A tyrosine on a strand near the end of the target chain touches two loops of the starting nanobody at once. It belongs to a DUF2147 domain-containing protein, at a site where largely hydrophobic strands meet a more polar helical edge.

The target sequence: MTRFLSWAAALGLAALTAAPALAASASPVGSWEVTTGEARYKITACGDNGELCAKLIWLRDDQRTEQNLAVLNKYVVRGAEQTTANEWQGNVLFDGKAYEGRMTLKSTNYMTLKGCSGILCQTYQLTRI

The starting nanobody: EVQLVESGGGLVQPGGSLRLSCTTSTSNIPPFAMGWYRQAPGKQRELVASISSDGRTEYADSMKGRFTISRDNARNTVFLEMNNLTTEDTAVYYCNAKKIPHSFQIVDYWGQGTQVTVSS

Numbering runs sequentially along each chain, not by an antibody scheme. The tyrosine is target Tyr124, and it meets the binder's Ile29 in CDR1 and Ile100, His102 and Phe104 in CDR3. All structures and outcomes here come from computation, not measurement. Each step swaps binder residues in the reference, the best design so far.

## Step 1: Two phenylalanines and a serine

What does Phe32Met/Ser103Asn/Phe104His do? Predicted binding is far weaker, with no reliable pose. In the reference, binder Phe32 lies along target Leu120 to Gln122, Ser103 hydrogen-bonds to target Gln67, and Phe104 nestles among target Tyr41, Val76, Leu113 and Tyr124. Histidine may be too polar for that pocket, though any of the swaps could be responsible.

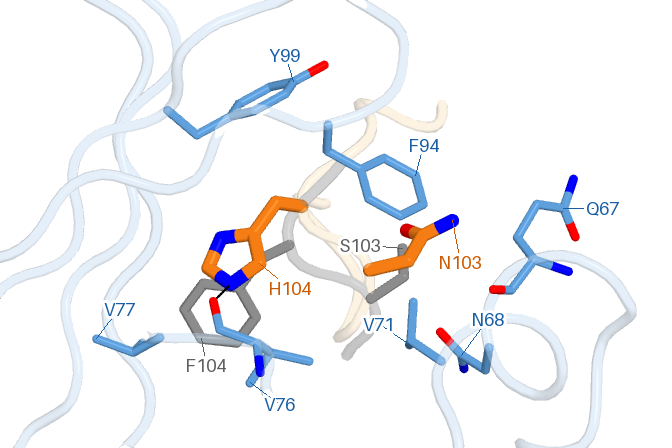
Phe104His/Ser103Asn near target Gln67, Asn68 and Val76, with old side chains gray, new ones orange and target residues blue. Only one of the repeated predictions is pictured each time, with dashes for its possible hydrogen bonds; the description keeps to bonds found in a majority of the models.

## Step 2: Redistributing bulk

How does Ile29Phe/Ile100Val/Phe104Thr fare? It comes out far behind in the prediction and cannot be placed with confidence. Binder Ile29 normally rests against target Glu38 and Tyr124, and Ile100 against target Cys116 and Gln122. Small, polar threonine probably underfills the phenylalanine's pocket, but its effect is not isolated.

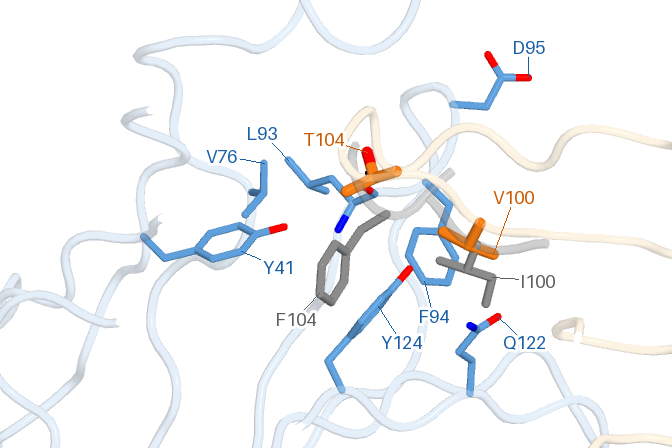
Phe104Thr/Ile100Val near target Tyr41, Val76, Gln122 and Tyr124.

## Step 3: Tyrosine and arginine

What about Pro30Tyr/His102Arg? Predicted binding is much weaker, and the pose is uncertain. In the reference, binder Pro30 only grazes target Gln122, whereas His102 is closely surrounded and hydrogen-bonds to target Glu38 and Tyr41. Arginine could pair with a glutamate, but it may be too long here, and the new tyrosine may also contribute.

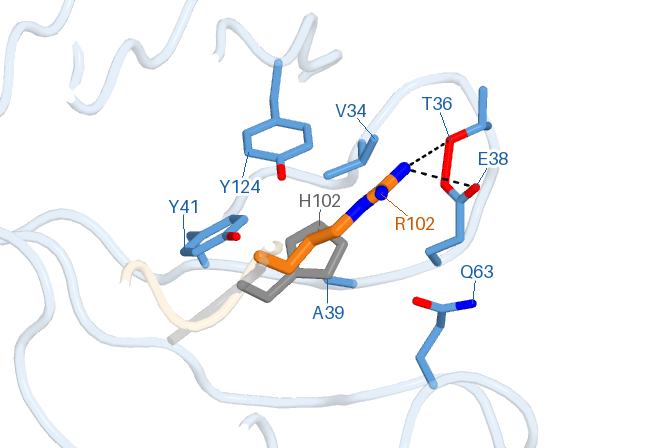
His102Arg among target Glu38, Ala39, Tyr41 and Tyr124.

## Step 4: Leucine at 103

What does Ser103Leu do alone? It falls far behind in the prediction, without a dependable pose. The binder's serine sits against target Gln67 and Val71 on the helical edge. Leucine cannot make its side-chain hydrogen bond to that glutamine and probably crowds the space.

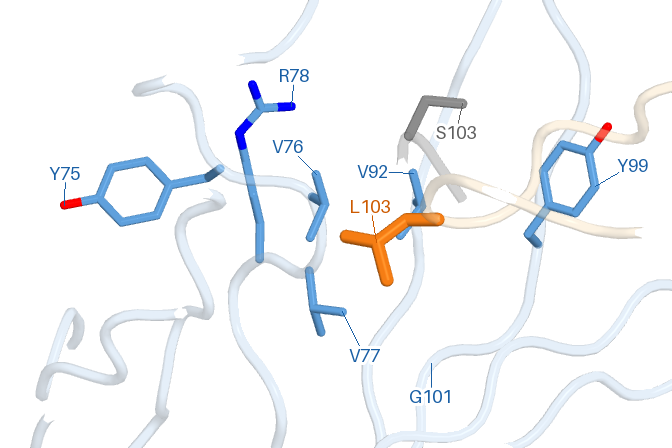
Ser103Leu, laid onto the reference pose, with target Val76, Val77 and Val92.

## Step 5: All three loops

Where does Ala33Lys/Ser52Gly/Phe104Gln land? Behind the reference in the prediction, again with no trustworthy placement. Binder Ala33 normally touches target Leu120, which binder Ser52 just brushes. A charge beside that leucine, or an amide in the hydrophobic pocket, could each be costly.

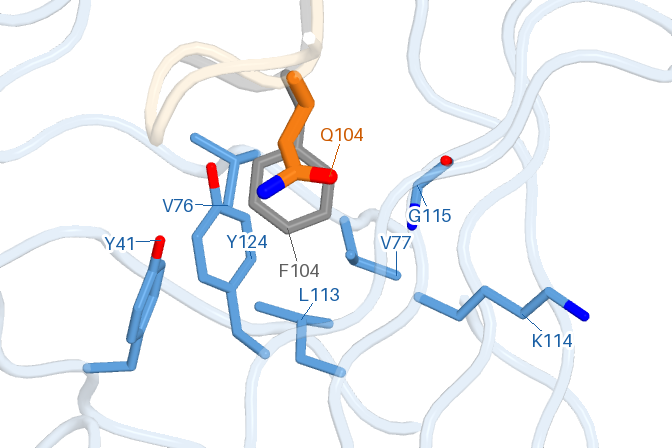
Phe104Gln among target Tyr41, Val76, Leu113 and Tyr124.

## Step 6: Leucine at 33

And Ala33Leu by itself? Predicted binding is far stronger, and this becomes the reference. Alanine reaches only target Leu120, while leucine reaches target Ile119 too, and covering this hydrophobic pair plausibly explains the gain. Other contacts adjust: binder Ile100 replaces binder Phe32 against target Leu120, and the backbone of binder His102 gains a hydrogen bond to target Tyr124.

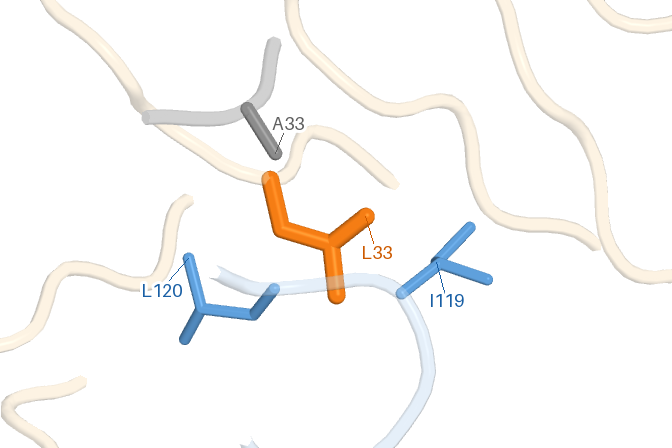
Ala33Leu beside target Ile119 and Leu120.

## Step 7: Valine at 104

What follows from Phe104Val? Much weaker predicted binding, and no settled pose. The binder's phenylalanine spans target Tyr41, Val76, Leu113, Gly115 and Tyr124. Valine is also hydrophobic, so this lone swap suggests that the pocket needs the ring's reach or flat shape as well.

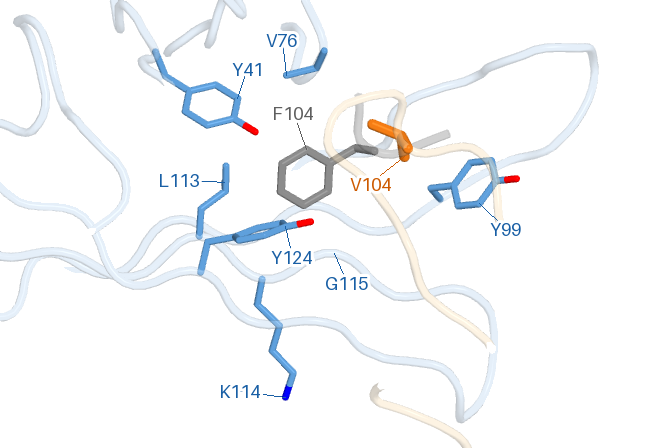
Phe104Val among target Tyr41, Val76, Leu113 and Tyr124.

## Step 8: Aspartate and leucine

How does Ser103Asp/Phe104Leu compare? It comes out far behind in the prediction, its placement unresolved. In the reference, binder Ser103 hydrogen-bonds through its backbone to target Asn68, next to the buried ring. Aspartate brings charge to that spot, and leucine lacks an aromatic face; either could account for the loss.

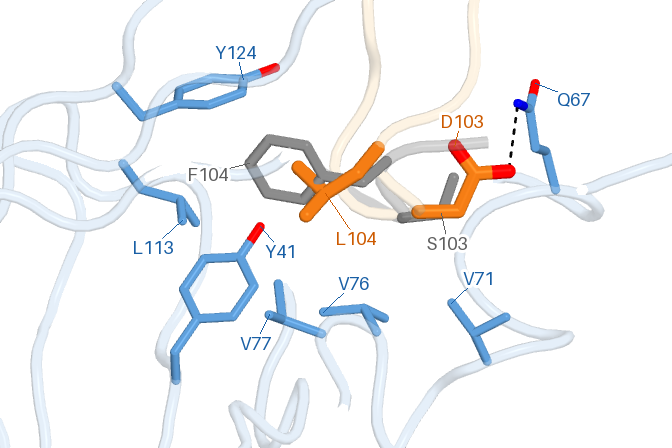
Ser103Asp/Phe104Leu near target Gln67, Val71, Val76 and Leu113.

## Step 9: Phenylalanine at 103

What happens with Ser103Phe? Predicted binding is far weaker, and no convincing pose emerges. As with leucine, a bulky side chain may keep the binder's backbone from approaching target Asn68, although losing the hydroxyl could matter too.

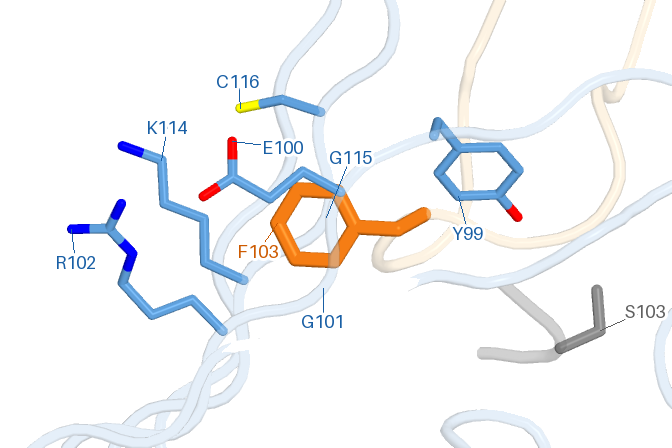
Ser103Phe, laid onto the reference pose, with target Tyr99, Lys114 and Gly115.

## Step 10: Histidine at 99

Does Lys99His make a difference? Yes, predicted binding is weaker. The lysine only skims target Leu120, and the histidine only skims target Gln122 and Tyr124. The pose shifts, however, and binder Leu33 loses target Ile119 and Leu120, while binder Arg56 loses its hydrogen bond to the backbone of that isoleucine. The cost therefore seems indirect.

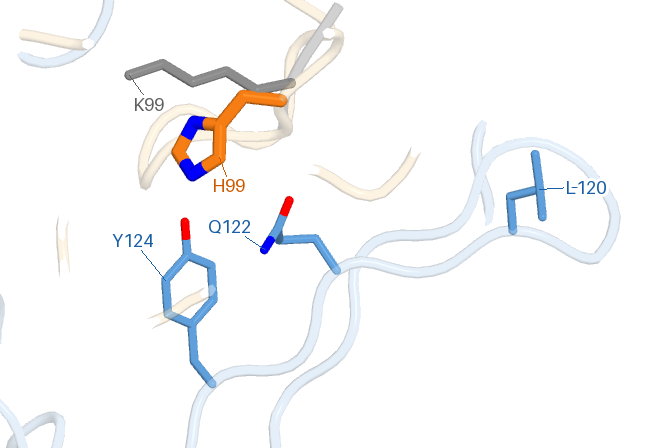
Lys99His near target Leu120, Gln122 and Tyr124.

## Step 11: Two hydroxyls

What comes of Pro31Thr/Gln105Ser? It comes out ahead in the prediction, and both swaps join Ala33Leu in the reference. Threonine gives up the proline's faint contact with target Leu120 to Gln122, while serine, like glutamine, touches target Phe94.

The gains lie elsewhere: binder Lys98, Ile100 and Ile106 now meet target Leu120, Tyr99 and Phe94, respectively. The loops may settle more closely, but neither swap can be credited alone.

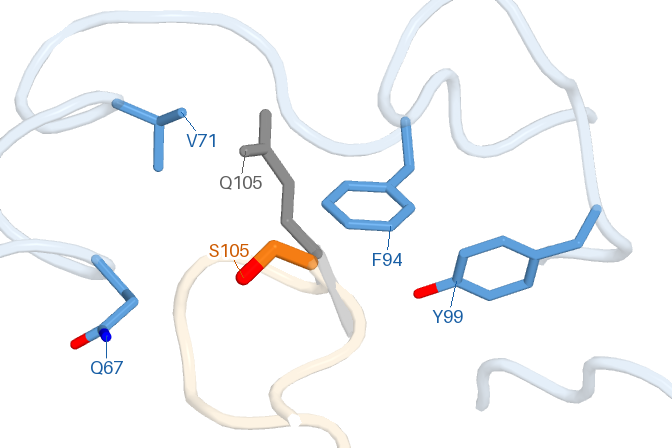
Gln105Ser near target Gln67, Val71, Phe94 and Tyr99.

## Step 12: Three smaller side chains

Where does Phe32Asn/Ile100Val/His102Pro lead? Predicted binding is stronger, and all three swaps enter the reference. Binder Phe32 has no steady contact by now, whereas asparagine hydrogen-bonds to the backbone of target Cys121. Valine exchanges the isoleucine's contact with target Tyr99 for target Phe94 and adds a backbone hydrogen bond to target Gln122.

Proline surrenders the histidine's side-chain hydrogen bonds to target Glu38 and Tyr41 but stays against target Ala39 and Tyr124. A stiffer loop might repay that loss, though the swaps are not tested separately.

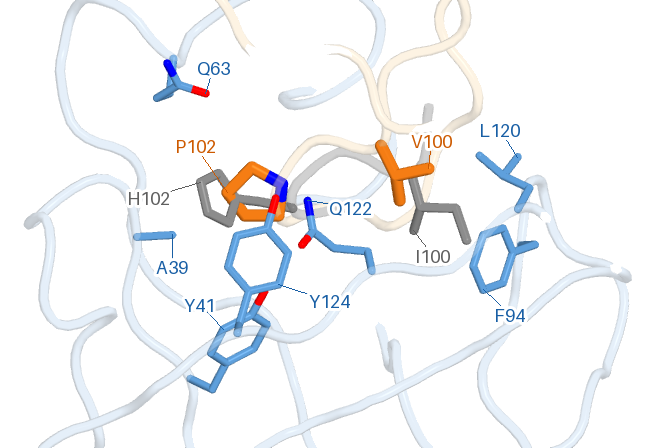
His102Pro/Ile100Val near target Ala39, Tyr41, Phe94, Gln122 and Tyr124.

## Step 13: CDR2 and CDR3

What does Arg56Ser/Pro101Leu/Ile106Val bring? Predicted binding is about the same, so the reference stays. Serine keeps the arginine's contact with target Ile119, and leucine adds target Gln67 to the proline's contact with target Asn68. Valine still meets target Phe94, Asp95 and Leu120, adding a backbone hydrogen bond to the aspartate. The preserved packing may explain the tie.

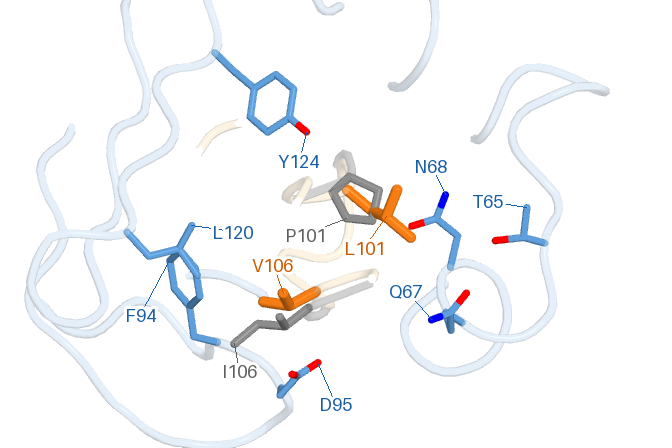
Ile106Val/Pro101Leu near target Gln67, Asn68, Phe94 and Asp95.

## Step 14: A longer acid

How about Asp54Glu/Pro101Leu? It comes out roughly level in the prediction and is not kept. Neither acid at binder position 54 engages the target steadily. Leucine again reaches target Gln67, while target Gln122 gains a hydrogen bond from binder Asn32 and loses its bond to the backbone of binder Val100, changes that may cancel.

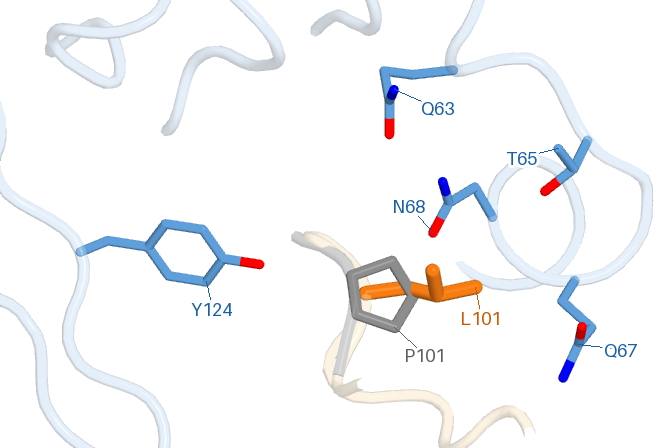
Pro101Leu near target Gln67, Asn68 and Tyr124.

## Step 15: Isoleucine at 53

And Ser53Ile/Pro101Leu? Predicted binding is essentially unchanged, and the reference stands. Binder position 53 makes no lasting contact either way. Leucine keeps the proline's backbone hydrogen bond to target Tyr124 and touches target Gln67, but covering that polar side chain apparently earns little.

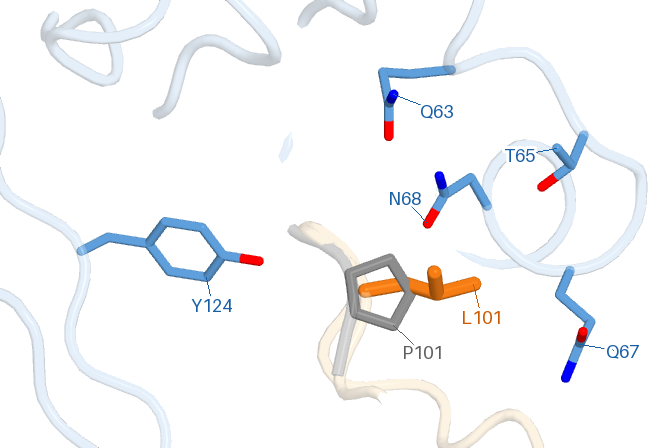
Pro101Leu with target Gln63, Thr65, Gln67 and Asn68.

## What the target wants

The best design is the one from step 12, carrying Pro31Thr/Phe32Asn/Ala33Leu/Ile100Val/His102Pro/Gln105Ser. Its predicted binding is far stronger than the starting nanobody's, and its interface is modelled with confidence.

Its sequence: EVQLVESGGGLVQPGGSLRLSCTTSTSNIPTNLMGWYRQAPGKQRELVASISSDGRTEYADSMKGRFTISRDNARNTVFLEMNNLTTEDTAVYYCNAKKVPPSFSIVDYWGQGTQVTVSS

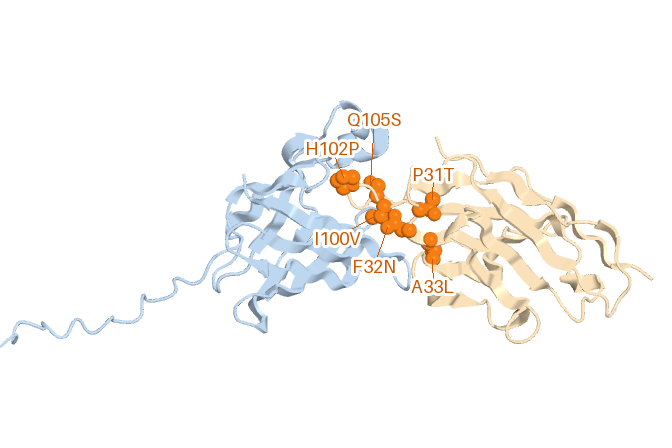
The final complex, with the target pale blue, the binder pale orange and side chains that differ from the start as orange spheres.

The predictions favor two hydrophobic anchors: phenylalanine at binder position 104, in the pocket of target Val76, Val92, Phe94, Leu113 and Tyr124, and leucine at 33, across target Ile119 and Leu120. They also favor a small, polar serine at binder position 103, against target Asn68 and Val71.

In support, aliphatic side chains at binder positions 100 and 106 cover target Phe94 and Leu120, while the CDR3 backbone hydrogen-bonds to target Tyr41, Asp95, Gln122 and Tyr124. Binder Asn32, Val100 and Pro102 are favored as a group, as are Thr31 and Ser105. Positions 53, 54, 56 and 101 appear tolerant of the swaps tried.

The predictions argue against shrinking the ring at 104, adding bulk at 103, or placing histidine at 99. Polar replacements at 104 also look unfavorable, though they appear only alongside other swaps.